A glutamate juts from a beta strand in the middle of this binding site, with small alanines nearby and a pair of arginines on the adjoining strand. The target is an Rv3235 family protein from Saccharothrix, possibly a single domain of it, and the binder is a nanobody. All structures and binding changes here come from computation, and none is measured in the lab.

Target sequence: MDARHFLFPLVEALSGRRPPRQLSGAFAPRALTTVAAAATPTRTRLGRYRLCHVSPDAAELAGTLHMPTKVRAFAARVERQGSRWHCTEFHLLP

Starting nanobody: EVQLVESGGGLVQAGGSLRLSCVASGITLSRKFLAWYRQPPGNERDWVATIGSRVPFYADSVKGRFTVSRDNAKNTLYLQMNSLEPEDTATYYCWDLRSNIWGQGTLVTVSS

Structure prediction before any mutation:
Amino acid sequence: MDARHFLFPLVEALSGRRPPRQLSGAFAPRALTTVAAAATPTRTRLGRYRLCHVSPDAAELAGTLHMPTKVRAFAARVERQGSRWHCTEFHLLP
Amino acid sequence: EVQLVESGGGLVQAGGSLRLSCVASGITLSRKFLAWYRQPPGNERDWVATIGSRVPFYADSVKGRFTVSRDNAKNTLYLQMNSLEPEDTATYYCWDLRSNIWGQGTLVTVSS
């Protein structure tokens, strides 16, 4: 599973370059709600990130987003259902 | 009542080490995401480290020197700080993602 599958569309949505609802194929509704609430029409760049499996069917994803005013941490959970992986939780940390 | 209580701060010389603890009461610490932040004197609160169920992620300024860990049985989050520098001087706070609660902070002062 490639973390960029989630992170590149996520960064586009957070920066206002993609509507968050276009992520519905890869993001659960609760995660989409968080992305929509955090989205702002500002430049946002993906920083360092790490994906680590916590089970065969679940992984945690953590990293940073570089915004014009500050660097913010994010945390996410991705889970496999059948053959597909979905982001089930996304959090932009204060 | 739900509280996060940080401890272990103090005065230490540059190059020294400290171990901070954050104990939760009235709530079980999230098995998901917990974080350490710090607020240097006269500055805004900055992110230091995040830990998920077991895997940590660090700010560039502390990577390799700080280690975050958790002990779910003791409802406690830890921050081991090694090779401390004067720039690490700050009040350190733990933060629980689920409850969005901050602790009161513990002051770390690193002298040169």
């Amino acid at each position: 599973m490639d973390a960029r599958h989630f992170l590149f569309p996520l960064v586009e949505a957070l920066s206002g370059r993609r509507p968050p609802r276009q992520l519905s194929g890869a993001f659960a509704p609760r995660a989409l709600t968080t992305v929509a609430a955090a989205a702002t029409p500002t430049r946002t760049r993906l920083g360092r990130y790490r994906l680590c499996h916590v089970s065969p069917d679940a992984a945690e994803l953590a990293g940073t987003l570089h915004m014009p005013t500050k660097v913010r941490a994010f945390a996410a959970r991705v889970e496999r259902q059948g053959s597909r992986w979905h982001c089930t939780e996304f959090h932009l940390l204060p | 009542e739900v509280q996060l209580v940080e401890s272990g701060g103090g005065l230490v010389q540059a190059g020294g080490s400290l171990r901070l603890s954050c104990v939760a009461s009235g709530i079980t610490l999230s098995r998901k995401f917990l974080a350490w932040y710090r607020q240097p004197p006269g500055n805004e609160r900055d992110w230091v480290a995040t830990i998920g169920s077991r895997v940590p992620f660090y700010a560039d300024s502390v990577k390799g020197r700080f280690t975050v860990s958790r002990d779910n049985a003791k409802n406690t989050l830890y921050l081991q700080m090694n090779s401390l520098e004067p720039e690490d001087t700050a009040t350190y706070y733990c933060w629980d993602l689920r409850s969005n609660i901050w602790g009161q902070g513990t002051l770390v002062t690193v002298s040169s």

Nanobody positions are numbered sequentially along the chain, without an antibody scheme. Each variant carries one mutation to the parent sequence, meaning the best design so far.

## Variant 1

Problem: Describe the change in predicted affinity resulting from F to W at position 33, in CDR1.

Solution: Predicted affinity rises, and this variant becomes the parent sequence. F33 lies against the target's E60, A75, A76 and H91. Tryptophan keeps only E60 and A75, and the binder's K32 stops resting against the target's E89. The contacts alone do not explain the gain, but a broader ring may better cover the low surface around an alanine.

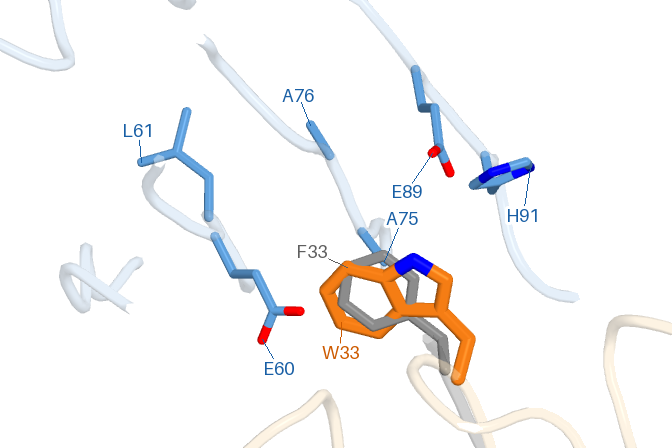
F to W at position 33, with the old side chain gray, the new one orange, and target residues including E60, A75 and H91 blue. Dashes in these pictures mark polar contacts in a single prediction; the text goes by what most predictions agree on, which may be fewer bonds.

## Variant 2

Problem: Would the variant with L to P at position 97, in CDR3, bind the target less well than the parent sequence?

Solution: Yes, it is predicted to bind far less well. Proline touches the target's H91 as leucine does, but the binder's P56 loses its backbone hydrogen bond to the target's R50. Proline's rigid backbone may distort CDR3 and shift the binder.

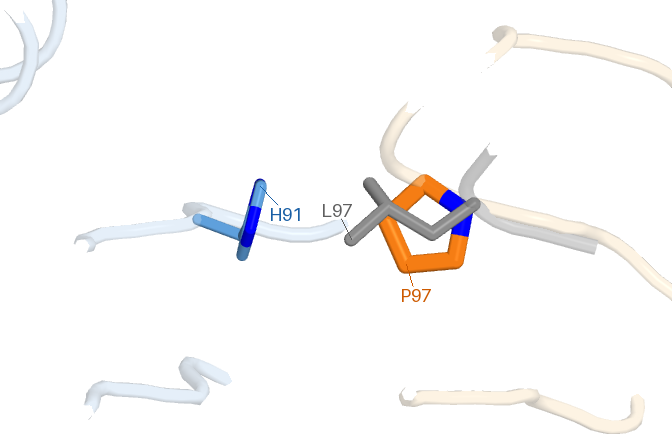
L to P at position 97, with target H91.

## Variant 3

Problem: Comment on whether S to R at position 53, in CDR2, favours or disfavours binding.

Solution: It disfavours binding in the model. Serine hydrogen bonds to the target's E60 through both backbone and side chain. Arginine keeps the backbone bond but otherwise just leans on E60, and the binder's R54 loses its bond to the backbone of target V54. The new bulk and positive charge, close to the target's R77, are the likely cost.

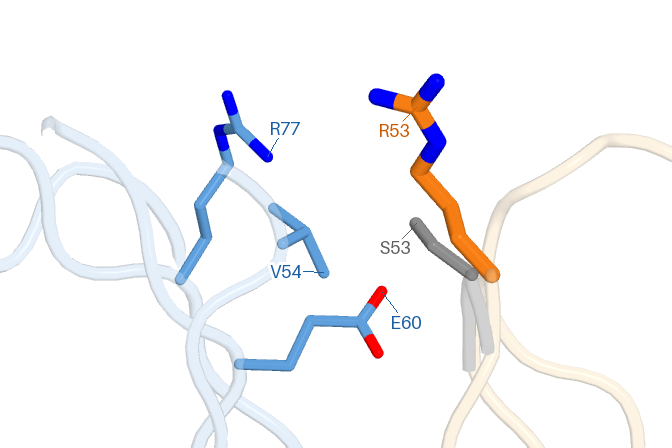
S to R at position 53, with target V54, E60 and R77.

## Variant 4

Problem: Evaluate how S to D at position 53 affects the binder compared with the parent sequence.

Solution: It roughly matches the parent in predicted binding, so serine stays. Aspartate keeps the backbone bond to the target's E60, gives up the side-chain bond and sets one negative charge beside another. The binder's W33 trades E60 for the target's R77, E89 and H91, which may compensate. Small size seems to matter more here than serine's hydroxyl.

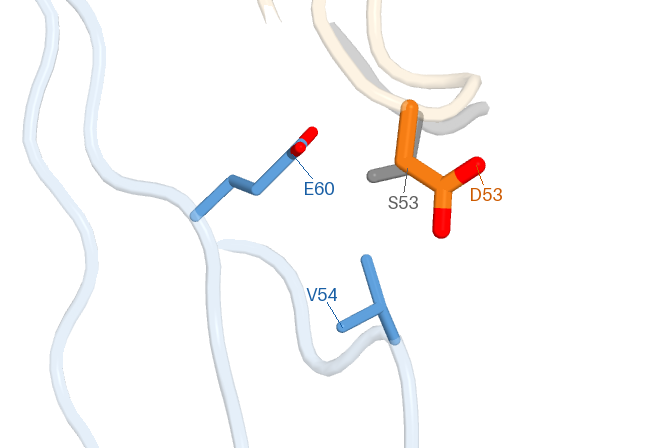
S to D at position 53, with target V54 and E60.

## Variant 5

Problem: What change in predicted affinity results from G to A at position 52, in CDR2?

Solution: Predicted affinity falls. Both residues only graze the target's E60. The binder's T50 loses touch with the target's L93, while its W33 gains H91. Possibly even a methyl group crowds this spot, or the loop needs a backbone shape that suits glycine.

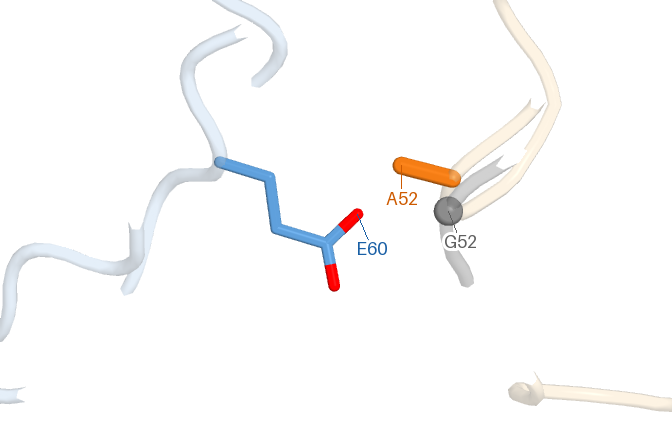
G to A at position 52, with target E60.

## Variant 6

Problem: Would R to G at position 31, in CDR1, weaken binding?

Solution: No, the variant is expected to bind about as well, and the parent sequence stands. Neither residue makes lasting contact with the target, which probably explains why a long, charged side chain can go unmissed.

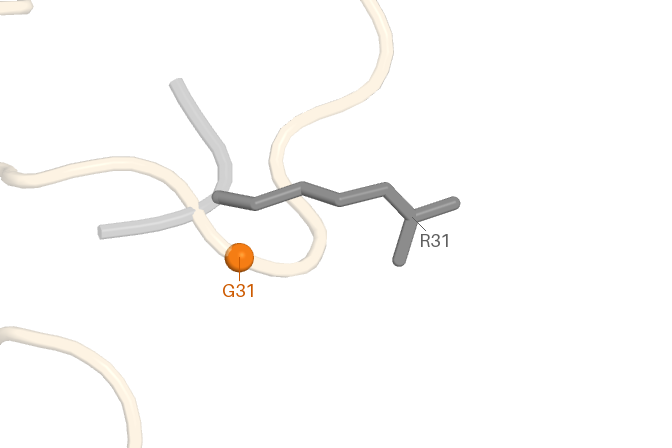
R to G at position 31, with no target residue near enough to be drawn.

## Variant 7

Problem: Does R to V at position 54, in CDR2, favour or disfavour binding?

Solution: It does neither in the prediction, and arginine stays. The binder's R54 rests against the target's V54 and hydrogen bonds to its backbone. Valine keeps the nonpolar contact without the bond, suggesting that the bond adds little.

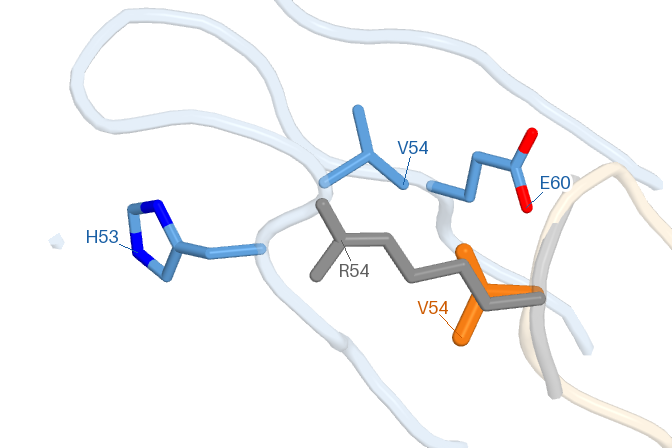
R to V at binder position 54, with target H53, V54 and E60.

## Variant 8

Problem: Evaluate W to S at position 33 against the parent sequence.

Solution: It is predicted to underperform by a wide margin. Tryptophan covers the target's E60 and A75, whereas with serine the binder cannot be placed reliably, so its contacts are unknown. A small polar side chain presumably leaves this patch unfilled.

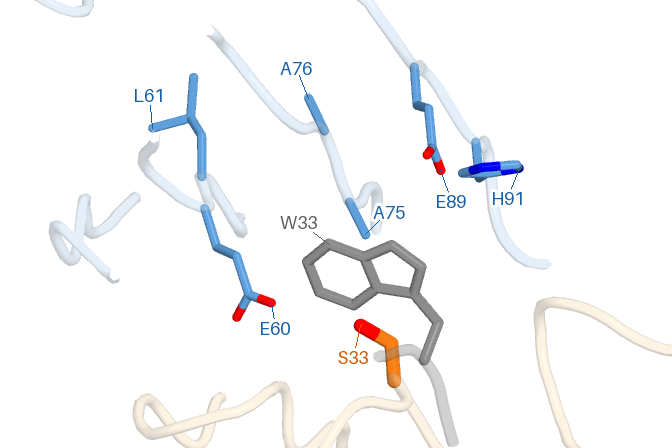
W to S at position 33, with target residues including E60, A75 and H91.

## Variant 9

Problem: Describe how predicted affinity responds to F to L at position 57, in CDR2.

Solution: Predicted affinity drops. Phenylalanine spans the target's R48, Y49, R50, A62 and G63, while leucine reaches only R50, A62 and G63. The binder's Y58 and R54 also lose their hydrogen bonds to the target's R48 and V54, respectively. A flat ring probably fills the shallow space over alanine and glycine better than a branched chain.

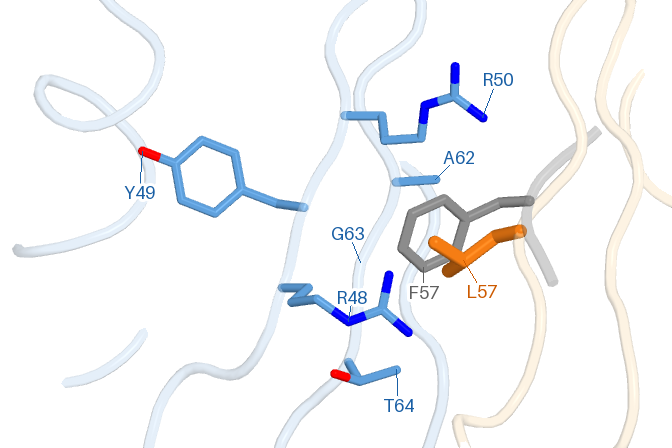
F to L at position 57, with target R48, Y49, R50, A62, G63 and T64.

## Variant 10

Problem: Would the variant with F to Y at position 57 bind less well than the parent sequence?

Solution: Yes, far less well according to the model. Tyrosine keeps most of phenylalanine's contacts and hydrogen bonds to the backbone of target R48 instead of lying against that residue. However, the binder's Y58 loses its backbone bond to R48, and its V55 leaves the target's R50. Making room for the hydroxyl may push CDR2 out of position.

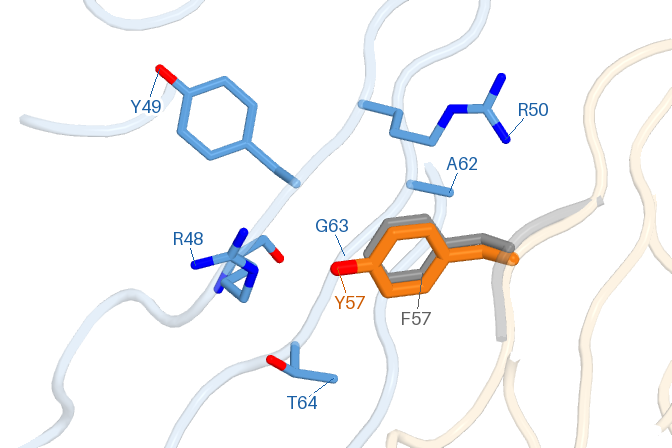
F to Y at position 57, with target R48, Y49, R50, A62, G63 and T64.

## Variant 11

Problem: Comment on whether G to E at position 52 helps or hinders binding.

Solution: It strongly hinders predicted binding. Where glycine only brushes the target's E60, glutamate brings a like charge. The binder's S53 loses its backbone bond to E60, its Y37 loses a bond to target P94, and its T50 leaves target L93. Since alanine also costs something, repulsion probably compounds a poor fit.

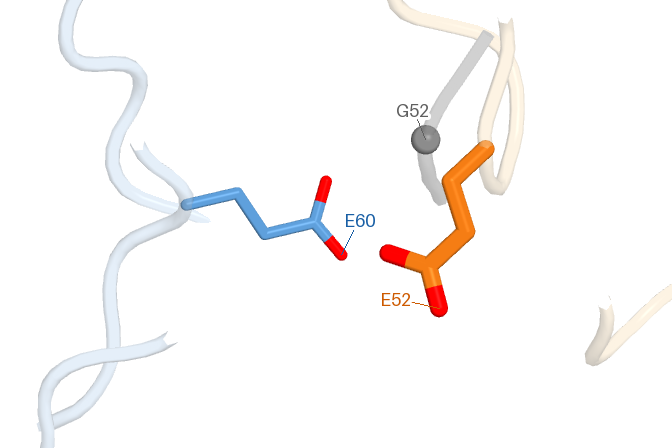
G to E at position 52, with target E60.

## Variant 12

Problem: How does the variant with L to Y at position 97 compare with the parent sequence?

Solution: Its computed binding is about equal, and leucine stays. Tyrosine also rests against the target's H91. The binder's W33 exchanges the target's E60 for E89 and H91, and its Y37 loses the bond to target P94. Either an aliphatic or an aromatic side chain appears to serve here.

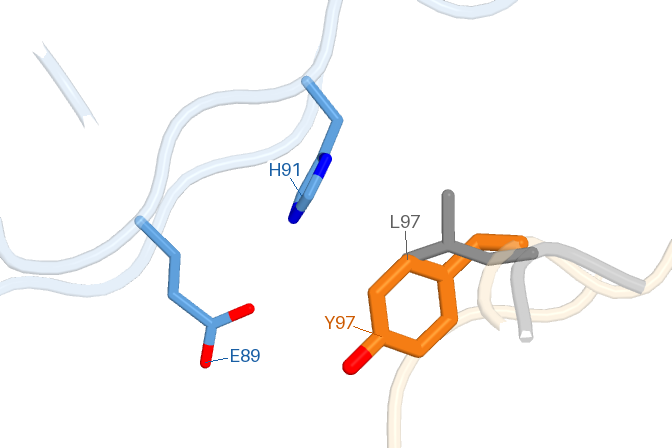
L to Y at position 97, with target E89 and H91.

## Variant 13

Problem: Describe the effect of W to H at position 33 on predicted affinity.

Solution: Predicted affinity falls sharply. Histidine still meets the target's A75 but no longer lies against E60. Aromatic character alone seems insufficient when the ring is smaller and more polar than tryptophan or phenylalanine.

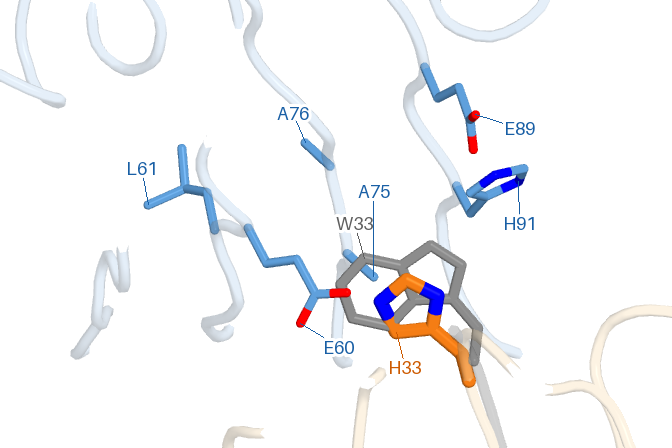
W to H at position 33, with target residues including E60, A75 and H91.

## Variant 14

Problem: Would W to N at position 33 leave the binder weaker than the parent sequence?

Solution: Yes, it is predicted to be much weaker. As with serine, no dependable bound arrangement emerges. A short amide probably cannot replace tryptophan's broad cover over the target's E60 and A75.

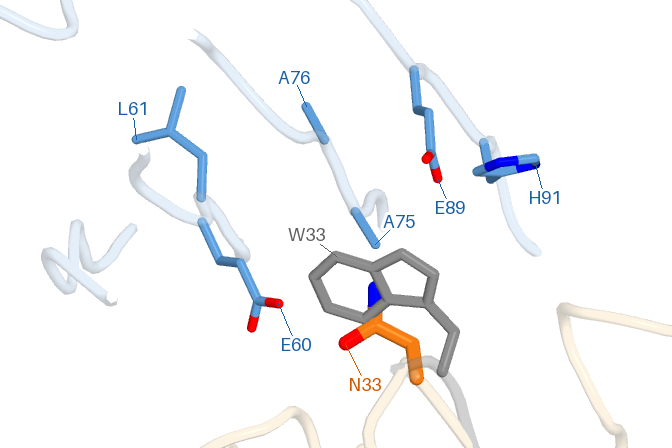
W to N at position 33, with target residues including E60, A75 and H91.

## Variant 15

Problem: Is binding favoured or disfavoured by W to R at position 95, in CDR3?

Solution: Modelled binding is disfavoured. Tryptophan lies against L93 and P94 at the end of the target chain, whereas arginine only skims L93. The binder's Y37 and W47 gain contact with L93, but Y37 loses its bond to P94. A flexible, charged side chain is probably a poor partner for these nonpolar residues.

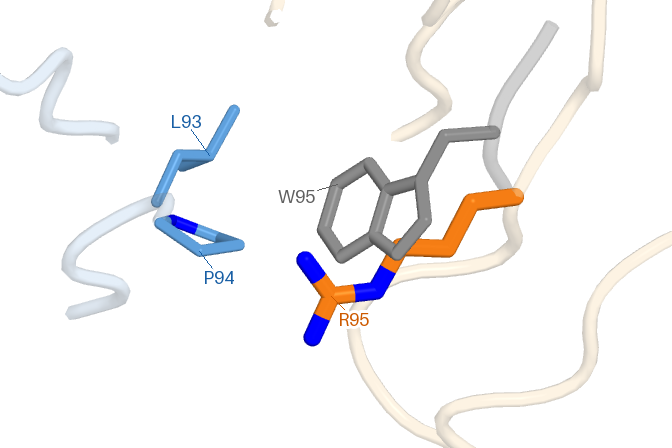
W to R at position 95, with target L93 and P94.

## Variant 16

Problem: Evaluate how L to G at position 97 affects the binder.

Solution: It is expected to fall far short of the parent sequence. Glycine loses leucine's hold on the target's H91, although the binder's W33 picks up that residue. Taken with proline and tyrosine, this suggests that the position needs both a sizeable side chain and ordinary backbone behaviour.

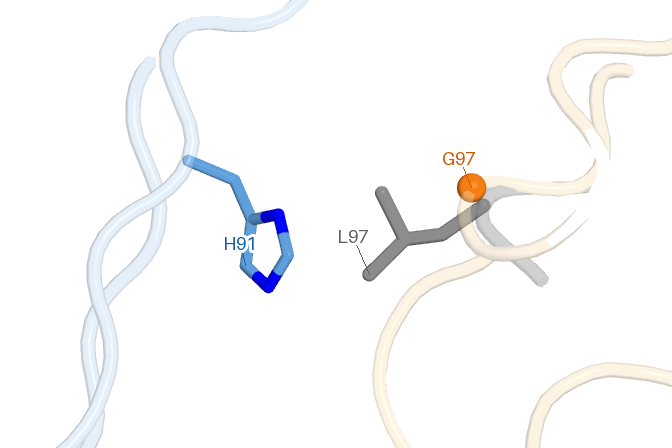
L to G at position 97, with target H91.

## Variant 17

Problem: Describe the change in predicted affinity caused by P to T at position 56, in CDR2.

Solution: Predicted affinity rises, and this variant becomes the parent sequence. Threonine keeps proline's backbone hydrogen bond to the target's R50 and adds a side-chain bond to it. The binder's R54 and V55 gain backbone bonds to the target's E60, though R54 loses its bond to target V54 and the binder's T50 leaves L93. Removing proline may let CDR2 settle closer to the target's strands.

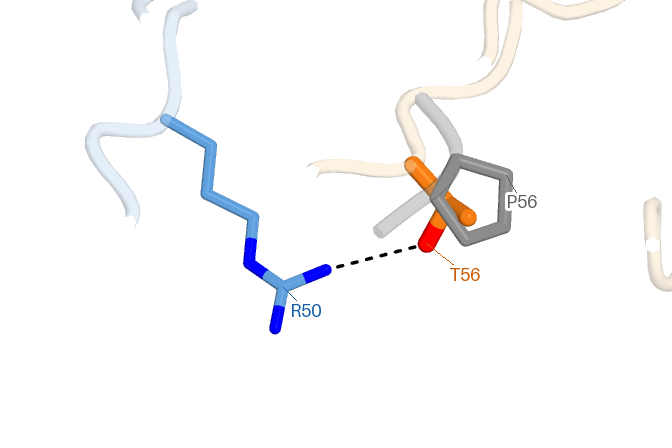
P to T at position 56, with target R50.

## Variant 18

Problem: Would the variant with T to V at position 56 bind less well than the parent sequence?

Solution: No, it is predicted to bind about as well, and threonine stays. Valine keeps the backbone bond to the target's R50 but has no hydroxyl for the side-chain bond. The binder's W33 gains contact with the target's A76 and a hydrogen bond to E89, and its T50 meets A62. These may compensate, but threonine's advantage more likely comes from replacing proline with a residue suited to an extended backbone.

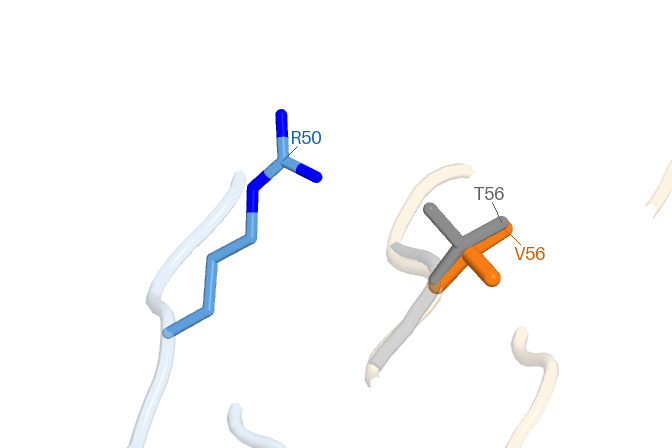
T to V at position 56, with target R50.

## What the predictions favor

The best design overall is variant 17, which carries F to W at position 33 and P to T at position 56. Its modelled interface is confident, and it is predicted to bind far better than the starting nanobody.

Final nanobody: EVQLVESGGGLVQAGGSLRLSCVASGITLSRKWLAWYRQPPGNERDWVATIGSRVTFYADSVKGRFTVSRDNAKNTLYLQMNSLEPEDTATYYCWDLRSNIWGQGTLVTVSS

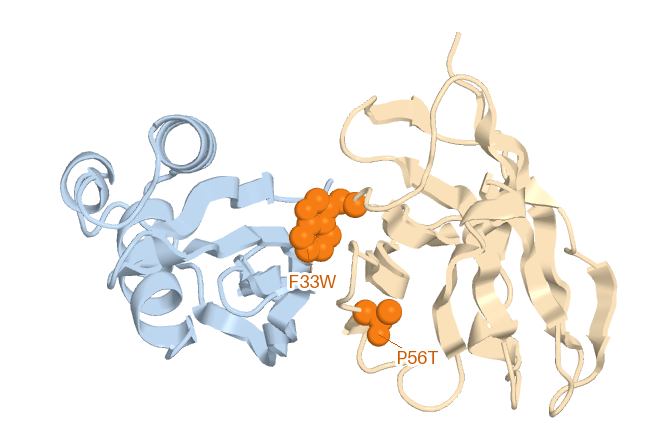
The final complex, with the target pale blue, the binder pale orange and the side chains that differ from the start as orange spheres.

The predictions favor large nonpolar side chains over this target's low, exposed strands. Binder position 33 does best with tryptophan against the target's E60 and A75, and position 57 with phenylalanine between the target's R48 and R50, over A62 and G63. Tryptophan at 95 suits the target's L93 and P94, and leucine or tyrosine at 97 suits its H91.

CDR2 supplies backbone hydrogen bonds to the target's R48, R50 and E60, and does best with glycine at 52, a small residue at 53 and threonine or valine at 56. Positions 31 and 54 tolerate the replacements tried. The binder's framework adds Y37 and W102 against target P94, W47 against T64 and A73, and a salt bridge from its D60 to target R48, though these positions are untested.

The choices to avoid, by these predictions, are smaller polar residues at 33, alanine and especially glutamate at 52, arginine at 53 or 95, leucine and especially tyrosine at 57, and glycine or proline at 97.